Student: The target is a DUF1896 domain-containing protein, with this sequence: METPDEKWFRERLRHFLEIRHPPRQFHHVMIERRSRLAFESYAQSVELGVPAASAVRAADKVLFRGLLFSKYDTVHLILATDFPIIPENQRQEIALRLVRICAPIFRAYDLKDDFSERPEFRQLKEELRTGIRTWIDENGVPGYRSPARKEKPPVPYSEQPRYPKRNKRK

The starting binder is a nanobody: QVQLVESGGGLVRTGGSLRLSCAASGSISRDYGTKWYRQAPGLQREWIATIFNNDFTVYASSVEGRFTGSRENEETVYLYLNNLEPEDTAVYYCEVVDLRTNERYWGQGTQVTVSS

Computed backbone of the complex, before any changes:
């Protein structure tokens, strides 16, 4: 496309969302609003004499603001790295489910666009790995066989059983 | 304002147990998470547990199986420390995160000392 228009920004955002935030690719009102604002930024920049390439880069900041950190990417990478026995063709569906299940973990962080560069990202990933492992051990996934899980016997008060980590069951 | 009161630290022998308490009061939403950290002298602060509710608690691998967190009520979270070893000696801190605003509040710390 030689000259960006609102449709050009809309398809650009939709493609980005399909990869980085798969459920959001269907949020049509959000996509239309962002695409309009990004095109308005582009058009205003060009009217002020900004070179077209620079105007696109500025408009991209409007288009993608608040979307550069991906919960989905984070969980998907953990699955690929720490649970490689999970088949790749199932990883997207499982990652999307786990993003919802781990919502409390994500809510405890201010997930700005630069979050993956912050020290807190390491702690977020550790919490996610643990939560994901626990969920998989309790619920299983297709094609994944967990190590046999030992049930702890009842213990004295000082070692009381943990409250169960109940993830949603069918 | 939000006020956090940590308690329950002390001196115990190896193999002993303690119960730490983090009580939050004031203008905090009912929807908050509690995180526990510890810091030994000369070391970086280490995350050890996060408690959202009794069905959603996560632990660092260094303490999994020995430490248990639970929410007693809207104000109070406990962390049970079991089978303590000298390397568990540290100042333990709670951090409360308001899940609606992302405001964070820290306790003053409580000393845990484990003797051999």
């Amino acid at each position: 496309m030689e000259t960006p228009d609102e449709k050009w920004f809309r398809e650009r955002l939709r493609h980005f969302l399909e990869i980085r935030h798969p459920p959001r690719q269907f949020h049509h009102v959000m996509i239309e609003r962002r695409s309009r604002l990004a095109f308005e930024s582009y058009a205003q920049s060009v009217e002020l004499g900004v070179p077209a390439a620079s105007a696109v880069r500025a408009a991209d900041k409007v288009l993608f603001r608040g979307l550069l950190f991906s919960k989905y990417d984070t969980v998907h990478l953990i699955l690929a790295t720490d649970f490689p026995i999970i088949p790749e063709n199932q990883r997207q569906e499982i990652a999307l489910r786990l993003v919802r299940i781990c919502a409390p973990i994500f809510r405890a962080y201010d997930l700005k666009d630069d979050f993956s560069e912050r020290p807190e990202f390491r702690q977020l990933k550790e919490e996610l790995r643990t939560g994901i492992r626990t969920w998989i051990d309790e619920n299983g996934v297709p094609g994944y066989r967990s190590p046999a899980r030992k049930e702890k016997p009842p213990v004295p008060y000082s070692e009381q059983p943990r409250y169960p980590k109940r993830n949603k069951r069918k | 304002q939000v006020q956090l009161v940590e308690s329950g630290g002390g001196l115990v022998r190896t193999g002993g147990s303690l119960r730490l308490s983090c009580a939050a009061s004031g203008s905090i939403s009912r929807d908050y998470g509690t995180k526990w950290y510890r810091q030994a002298p000369g070391l970086q602060r280490e995350w050890i547990a996060t408690i959202f509710n009794n069905d959603f608690t996560v632990y660092a691998s260094s303490v999994e199986g020995r430490f248990t967190g639970s929410r007693e009520n809207e104000e109070t979270v406990y962390l049970y420390l079991n089978n303590l070893e000298p390397e568990d000696t540290a100042v333990y801190y709670c951090e409360v995160v308001d899940l609606r605003t992302n405001e964070r509040y820290w306790g003053q710390g409580t000393q845990v000392t484990v003797s051999s």

Where does it sit?

Tutor: Mainly against two helical stretches of the target, around P104 to A108 and Q123 to T130. The nanobody reaches them with its three CDR loops and nearby framework. Numbering is sequential along each chain, without an antibody scheme. All structures and binding outcomes here are computed rather than measured. Each step makes substitutions in the reference, meaning the best binder so far.

Student: Binder Y59, in CDR2, makes a backbone hydrogen bond to target T130. Does Y59L weaken binding?

Tutor: Yes, predicted binding falls sharply, and the nanobody can no longer be placed reliably. Leucine has the same backbone groups, so that bond alone doesn't explain the loss.

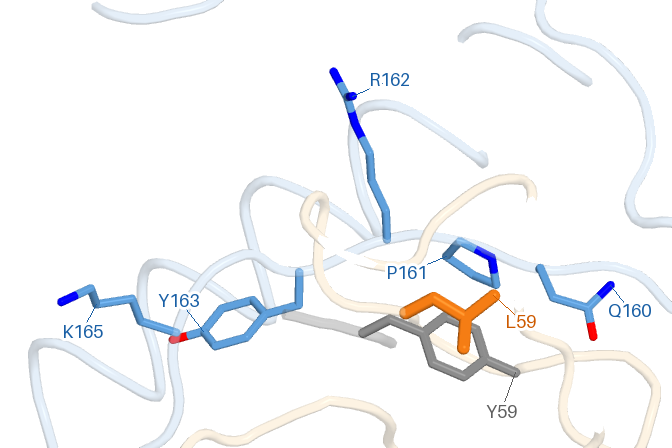
Y59L near target Q160 to Y163 and K165, with the old side chain gray, the new one orange and target residues blue. These views use one predicted model apiece and draw its polar contacts as dashes; the text follows the consensus of the predictions, so the two can differ.

Student: Binder D31 in CDR1 forms a salt bridge with target R107. In CDR2, T50 hydrogen-bonds to target E127, and N54 has no steady partner. Good or bad for binding: D31R, T50E and N54Y together?

Tutor: Very bad, by prediction, with no dependable pose. R31 would face a positive target residue and E50 a negative one, so repulsion is plausible, though no substitution is isolated.

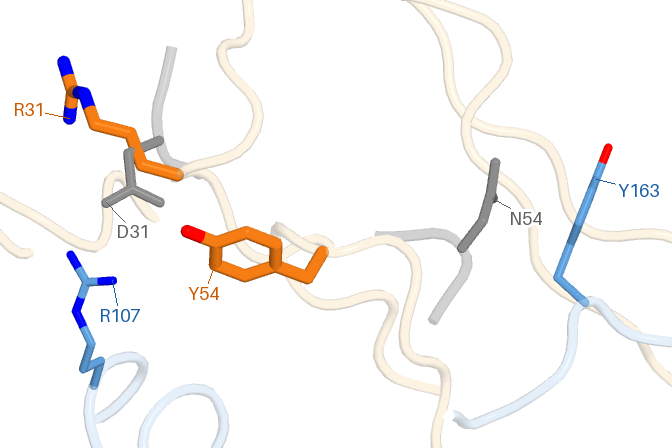
N54Y and D31R laid onto the earlier pose, with target R107 and Y163.

Student: Binder F52, in CDR2, rests against target P104 and I105. Is the effect of F52N with D31T and Y59G positive, negative, or null?

Tutor: Strongly negative for computed affinity, and the placement becomes uncertain. Losing a hydrophobic ring, removing the charge opposite target R107 and loosening the backbone with glycine could each contribute.

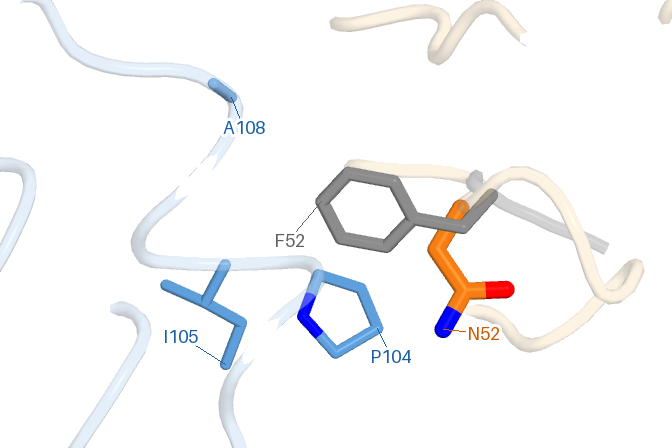
F52N laid onto the earlier pose, with target P104, I105 and A108.

Student: Would swapping the reference for N54D, which changes only that partnerless asparagine, improve our binder?

Tutor: No, it's a predicted setback, without a trustworthy pose. Aspartate adds negative charge at similar size, but the contacts don't reveal why that matters.

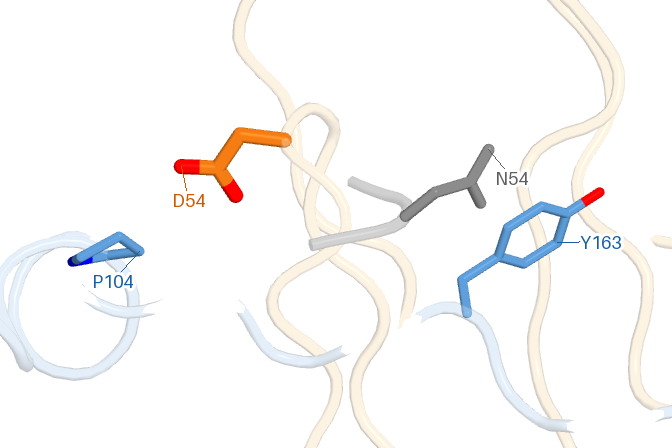
N54D laid onto the earlier pose, with target P104 and Y163.

Student: Back to the tyrosine whose backbone bonds to target T130. Does Y59E improve binding?

Tutor: No, modelled binding is far worse, and no reliable arrangement emerges. An acidic side chain may suit these surroundings poorly, but that is a guess.

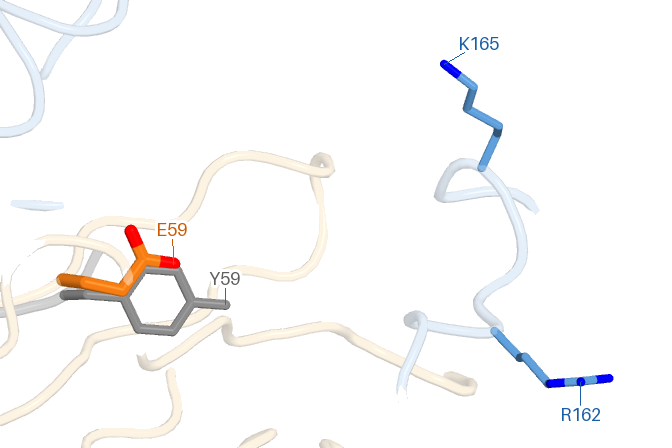
Y59E with target R162 and K165.

Student: Binder D55, in CDR2, grazes target P164, K165 and R166. Does D55L, together with T50G and N54G, weaken binding?

Tutor: Yes, greatly, in the prediction, and the pose is unresolved. T50G removes the hydroxyl available to target E127, and two glycines may make CDR2 floppier. The individual effects can't be separated.

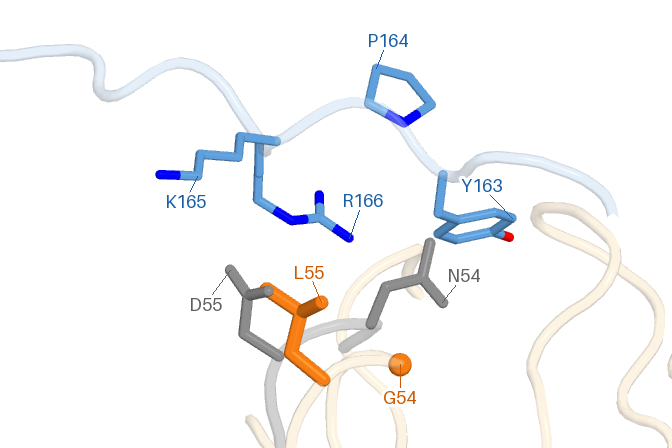
D55L and N54G with target Y163, P164, K165 and R166.

Student: Good or bad for binding: N54S, again replacing the asparagine with no steady contact?

Tutor: Bad, as computed. Serine finds no lasting partner either, while the nanobody shifts and its framework Y80 meets target P161. Asparagine might help shape the loop, but direct contacts don't explain the result.

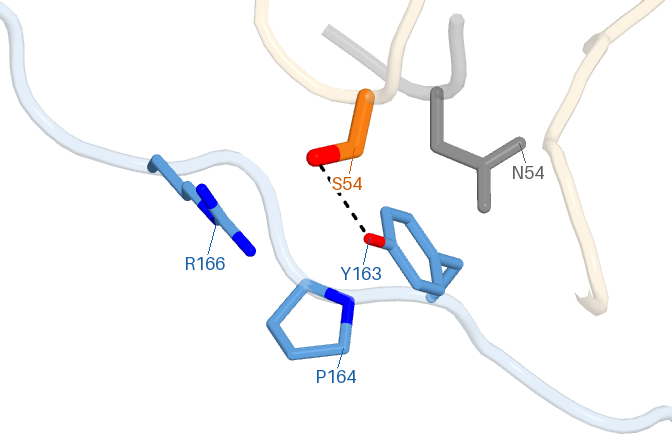
N54S with target Y163, P164 and R166.

Student: In CDR3, binder N102 hydrogen-bonds to the backbone of target R107. Is the effect of N102R positive, negative, or null?

Tutor: Positive for predicted affinity, so this becomes the reference. Arginine keeps that bond, adds one to the backbone of target Y109, and lies against Y109 and D110. Its longer reach probably helps, even though the pose shifts and binder Y37 loses its hold on target Q123.

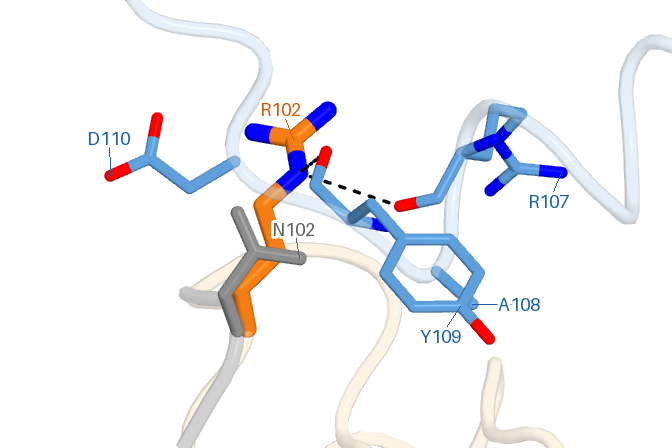
N102R with the old binder laid onto the new pose, beside target R107 to D110.

Student: Binder L99, also in CDR3, leans on target R107 and A108. Would adopting L99T be an improvement?

Tutor: No, a large predicted setback. Threonine only brushes R107, and the shifted binder loses its D31 salt bridge. Binder F52 gains contact with target A108, and binder E64 pairs with target R133, but these don't compensate. Threonine is probably too short and polar here.

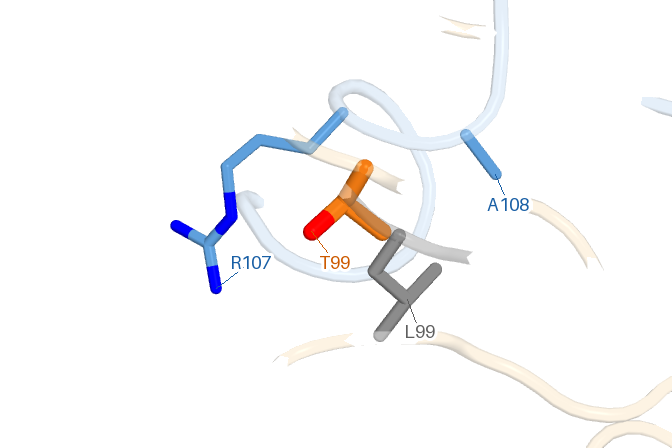
L99T with target R107 and A108.

Student: Binder R30, in CDR1, sits near the like-charged target R166. In CDR3, R100 has no steady partner, while R102 engages target R107, Y109 and D110. Does combining R30S, R100E and R102Q improve binding?

Tutor: Yes, by prediction, and all three carry forward. S30 has no regular contact, and E100 skims target R107. Q102 keeps the R107 backbone bond and the packing against Y109 and D110, while binder Y59 loses its bond to target T130. Less positive charge near the target's arginines may help, but no single substitution earns the credit.

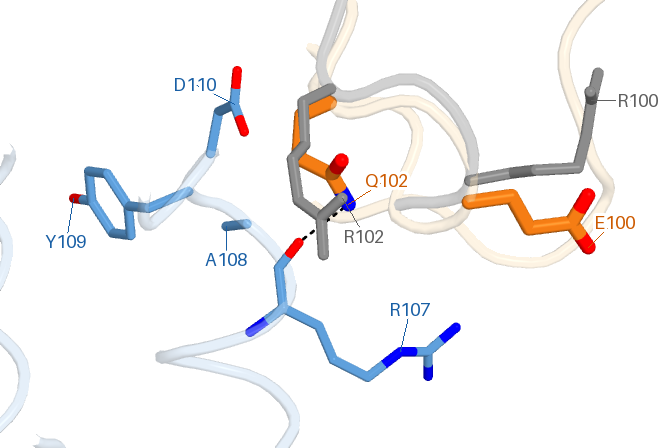
R102Q and R100E with target R107, A108, Y109 and D110.

Student: Binder F52 covers target P104 and I105. Does F52W weaken binding?

Tutor: Yes, a steep drop is predicted, with no convincing pose. Tryptophan is aromatic too, but its larger ring system probably doesn't fit against this helix.

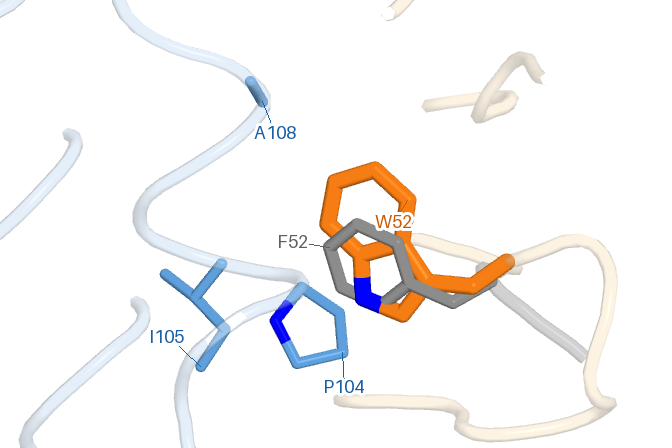
F52W with target P104, I105 and A108.

Student: Binder Q102 bonds to the backbone of target R107 and touches Y109 and D110. Good or bad: Q102Y?

Tutor: Very bad for modelled binding. Tyrosine lies against target A108, Y109 and D110 but lacks the hydrogen bond. Binder V97 loses target A108, while binder V58 gains target I105. Asparagine, arginine and glutamine all make that backbone bond, which suggests it matters more than bulk.

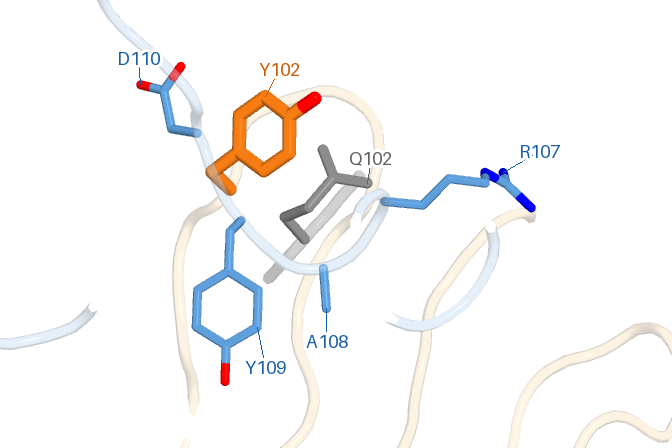
Q102Y with target R107 to D110.

Student: Binder V58, in CDR2, only just reaches target I105, E127, T130 and G131. Is the effect of V58L positive, negative, or null?

Tutor: Positive, as predicted affinity rises, and this is now the reference. Leucine settles against I105, E127 and T130, although binder R71 loses contact with target Y163. The extra carbon seems to fill space between the two helical stretches.

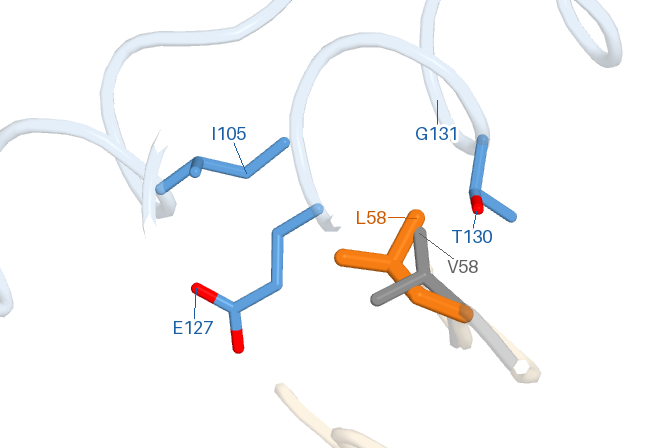
V58L with target I105, E127, T130 and G131.

Student: Binder S30, N54 and the CDR2 residue T57 all lack steady contacts. Would a variant with S30R, N54K and T57I improve on the reference?

Tutor: No, it's a lateral change in computed binding, so the reference stays. The pose moves and K54 grazes target K165, while R30 and I57 find no stable partner. These side chains may contribute little, or their effects may cancel.

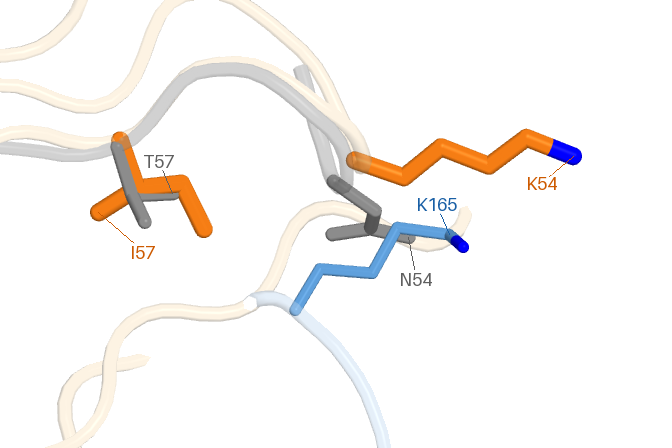
N54K and T57I with the old binder laid onto the new pose, beside target K165.

Student: Binder F52 rests on target P104 and I105, and binder L58 on target I105, E127 and T130. Binder Y59 now just brushes T130. Does combining F52L, L58P and Y59S improve binding?

Tutor: No, predicted binding is far worse. L52 keeps both partners and S59 regains the backbone bond to T130, but P58 makes only glancing contacts. In the shifted pose, binder F56 trades target P104 for G131. Proline may cost packing and distort the strand, though this step doesn't isolate it.

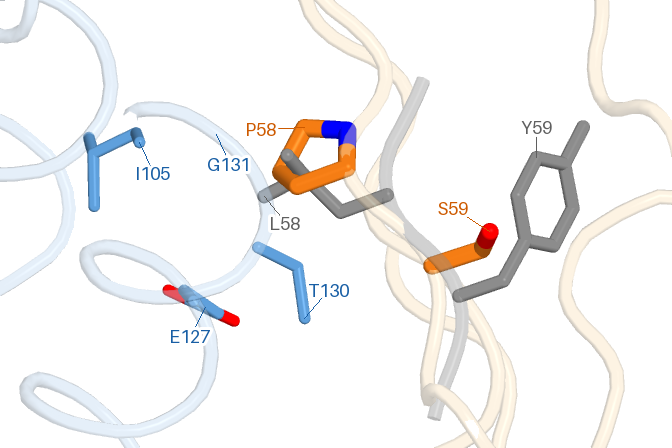
L58P and Y59S with target I105, E127, T130 and G131.

Student: Given that light touch between binder Y59 and target T130, does Y59R weaken binding?

Tutor: No, modelled binding looks unaffected, and the reference is kept. The pose shifts, with arginine also just reaching T130. The contacts don't explain why it is tolerated when leucine and glutamate are not, and those come from a different reference.

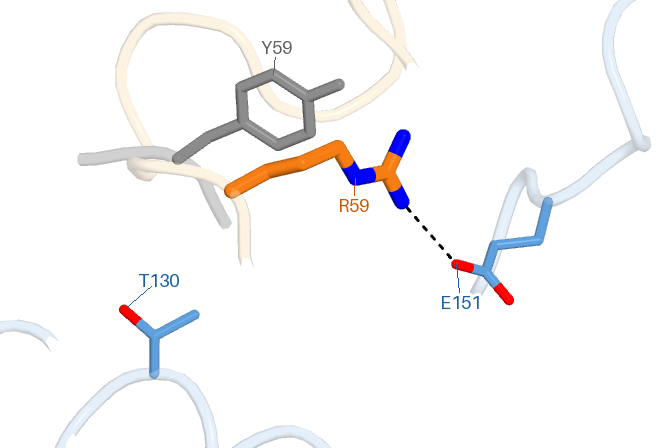
Y59R with target T130 and E151.

Student: Good or bad for binding: L99I, at the leucine lying against target R107 and A108?

Tutor: Bad, the prediction says. Isoleucine keeps both partners, but the pose moves. Like threonine, it branches next to the backbone, so shape probably matters here along with hydrophobicity.

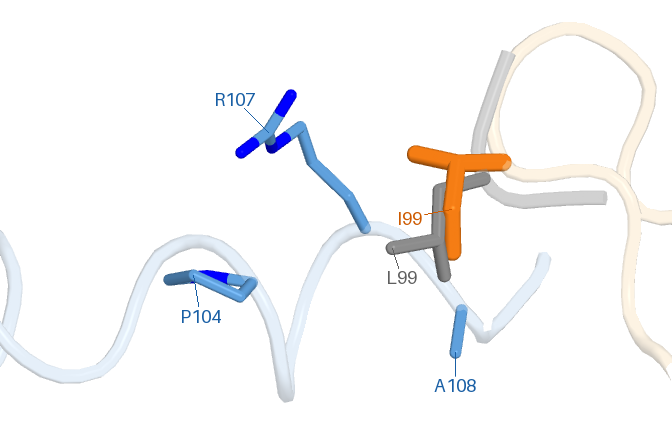
L99I with target P104, R107 and A108.

Student: Binder T57 has no steady partner. Is the effect of T57I alone positive, negative, or null?

Tutor: Null, with expected affinity about the same, so the reference stands. Isoleucine makes no lasting contact either, presumably because this side chain lies outside the interface.

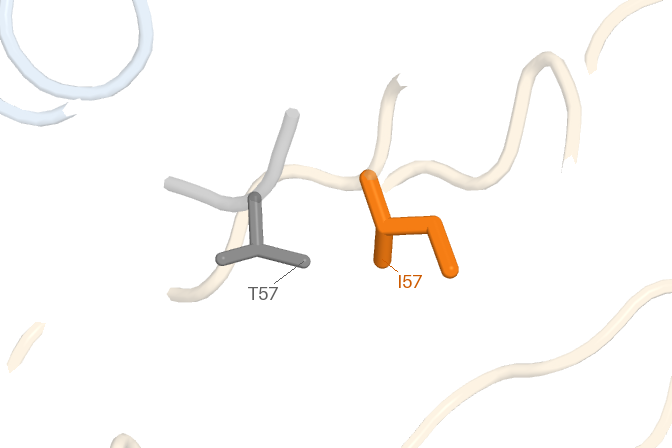
T57I, with no target residue close enough to be drawn.

Student: Which design is best overall?

Tutor: The one from the V58L step, carrying R30S, V58L, R100E and N102Q relative to the start. Its predicted binding is far better than the starting nanobody's, and its interface is modelled with confidence.

Its sequence is: QVQLVESGGGLVRTGGSLRLSCAASGSISSDYGTKWYRQAPGLQREWIATIFNNDFTLYASSVEGRFTGSRENEETVYLYLNNLEPEDTAVYYCEVVDLETQERYWGQGTQVTVSS

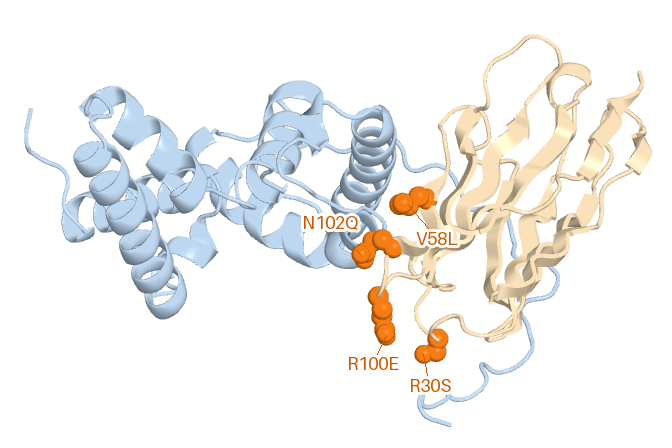
The whole final complex, with the target pale blue, the binder pale orange and side chains that differ from the start as orange spheres.

Student: What does this target want from a binder?

Tutor: The predictions favor well-fitted hydrophobic side chains: binder F52 and F56 over target P104 and I105, binder L58 against target I105, E127 and T130, and binder V97 and L99 by target A108. From the framework, W47 covers target Q123, E126 and E127, while T68, Y80 and N73 meet the target's loop residues V155, P156 and Y163.

They also favor complementary polar groups: binder D31 opposite target R107, and binder K35 and T50 at target E127. Binder position 102 does best with a donor such as glutamine or arginine that reaches the R107 backbone, while binder R104 bonds to the backbone of target A108. Trimming nearby positive charge may help, though that evidence comes from combined substitutions.

They disfavor tryptophan at binder position 52, threonine or isoleucine at 99, and tyrosine at 102. They also count against aspartate or serine at 54 and leucine or glutamate at 59, at least in the starting design, so a side chain with little target contact isn't automatically free to change.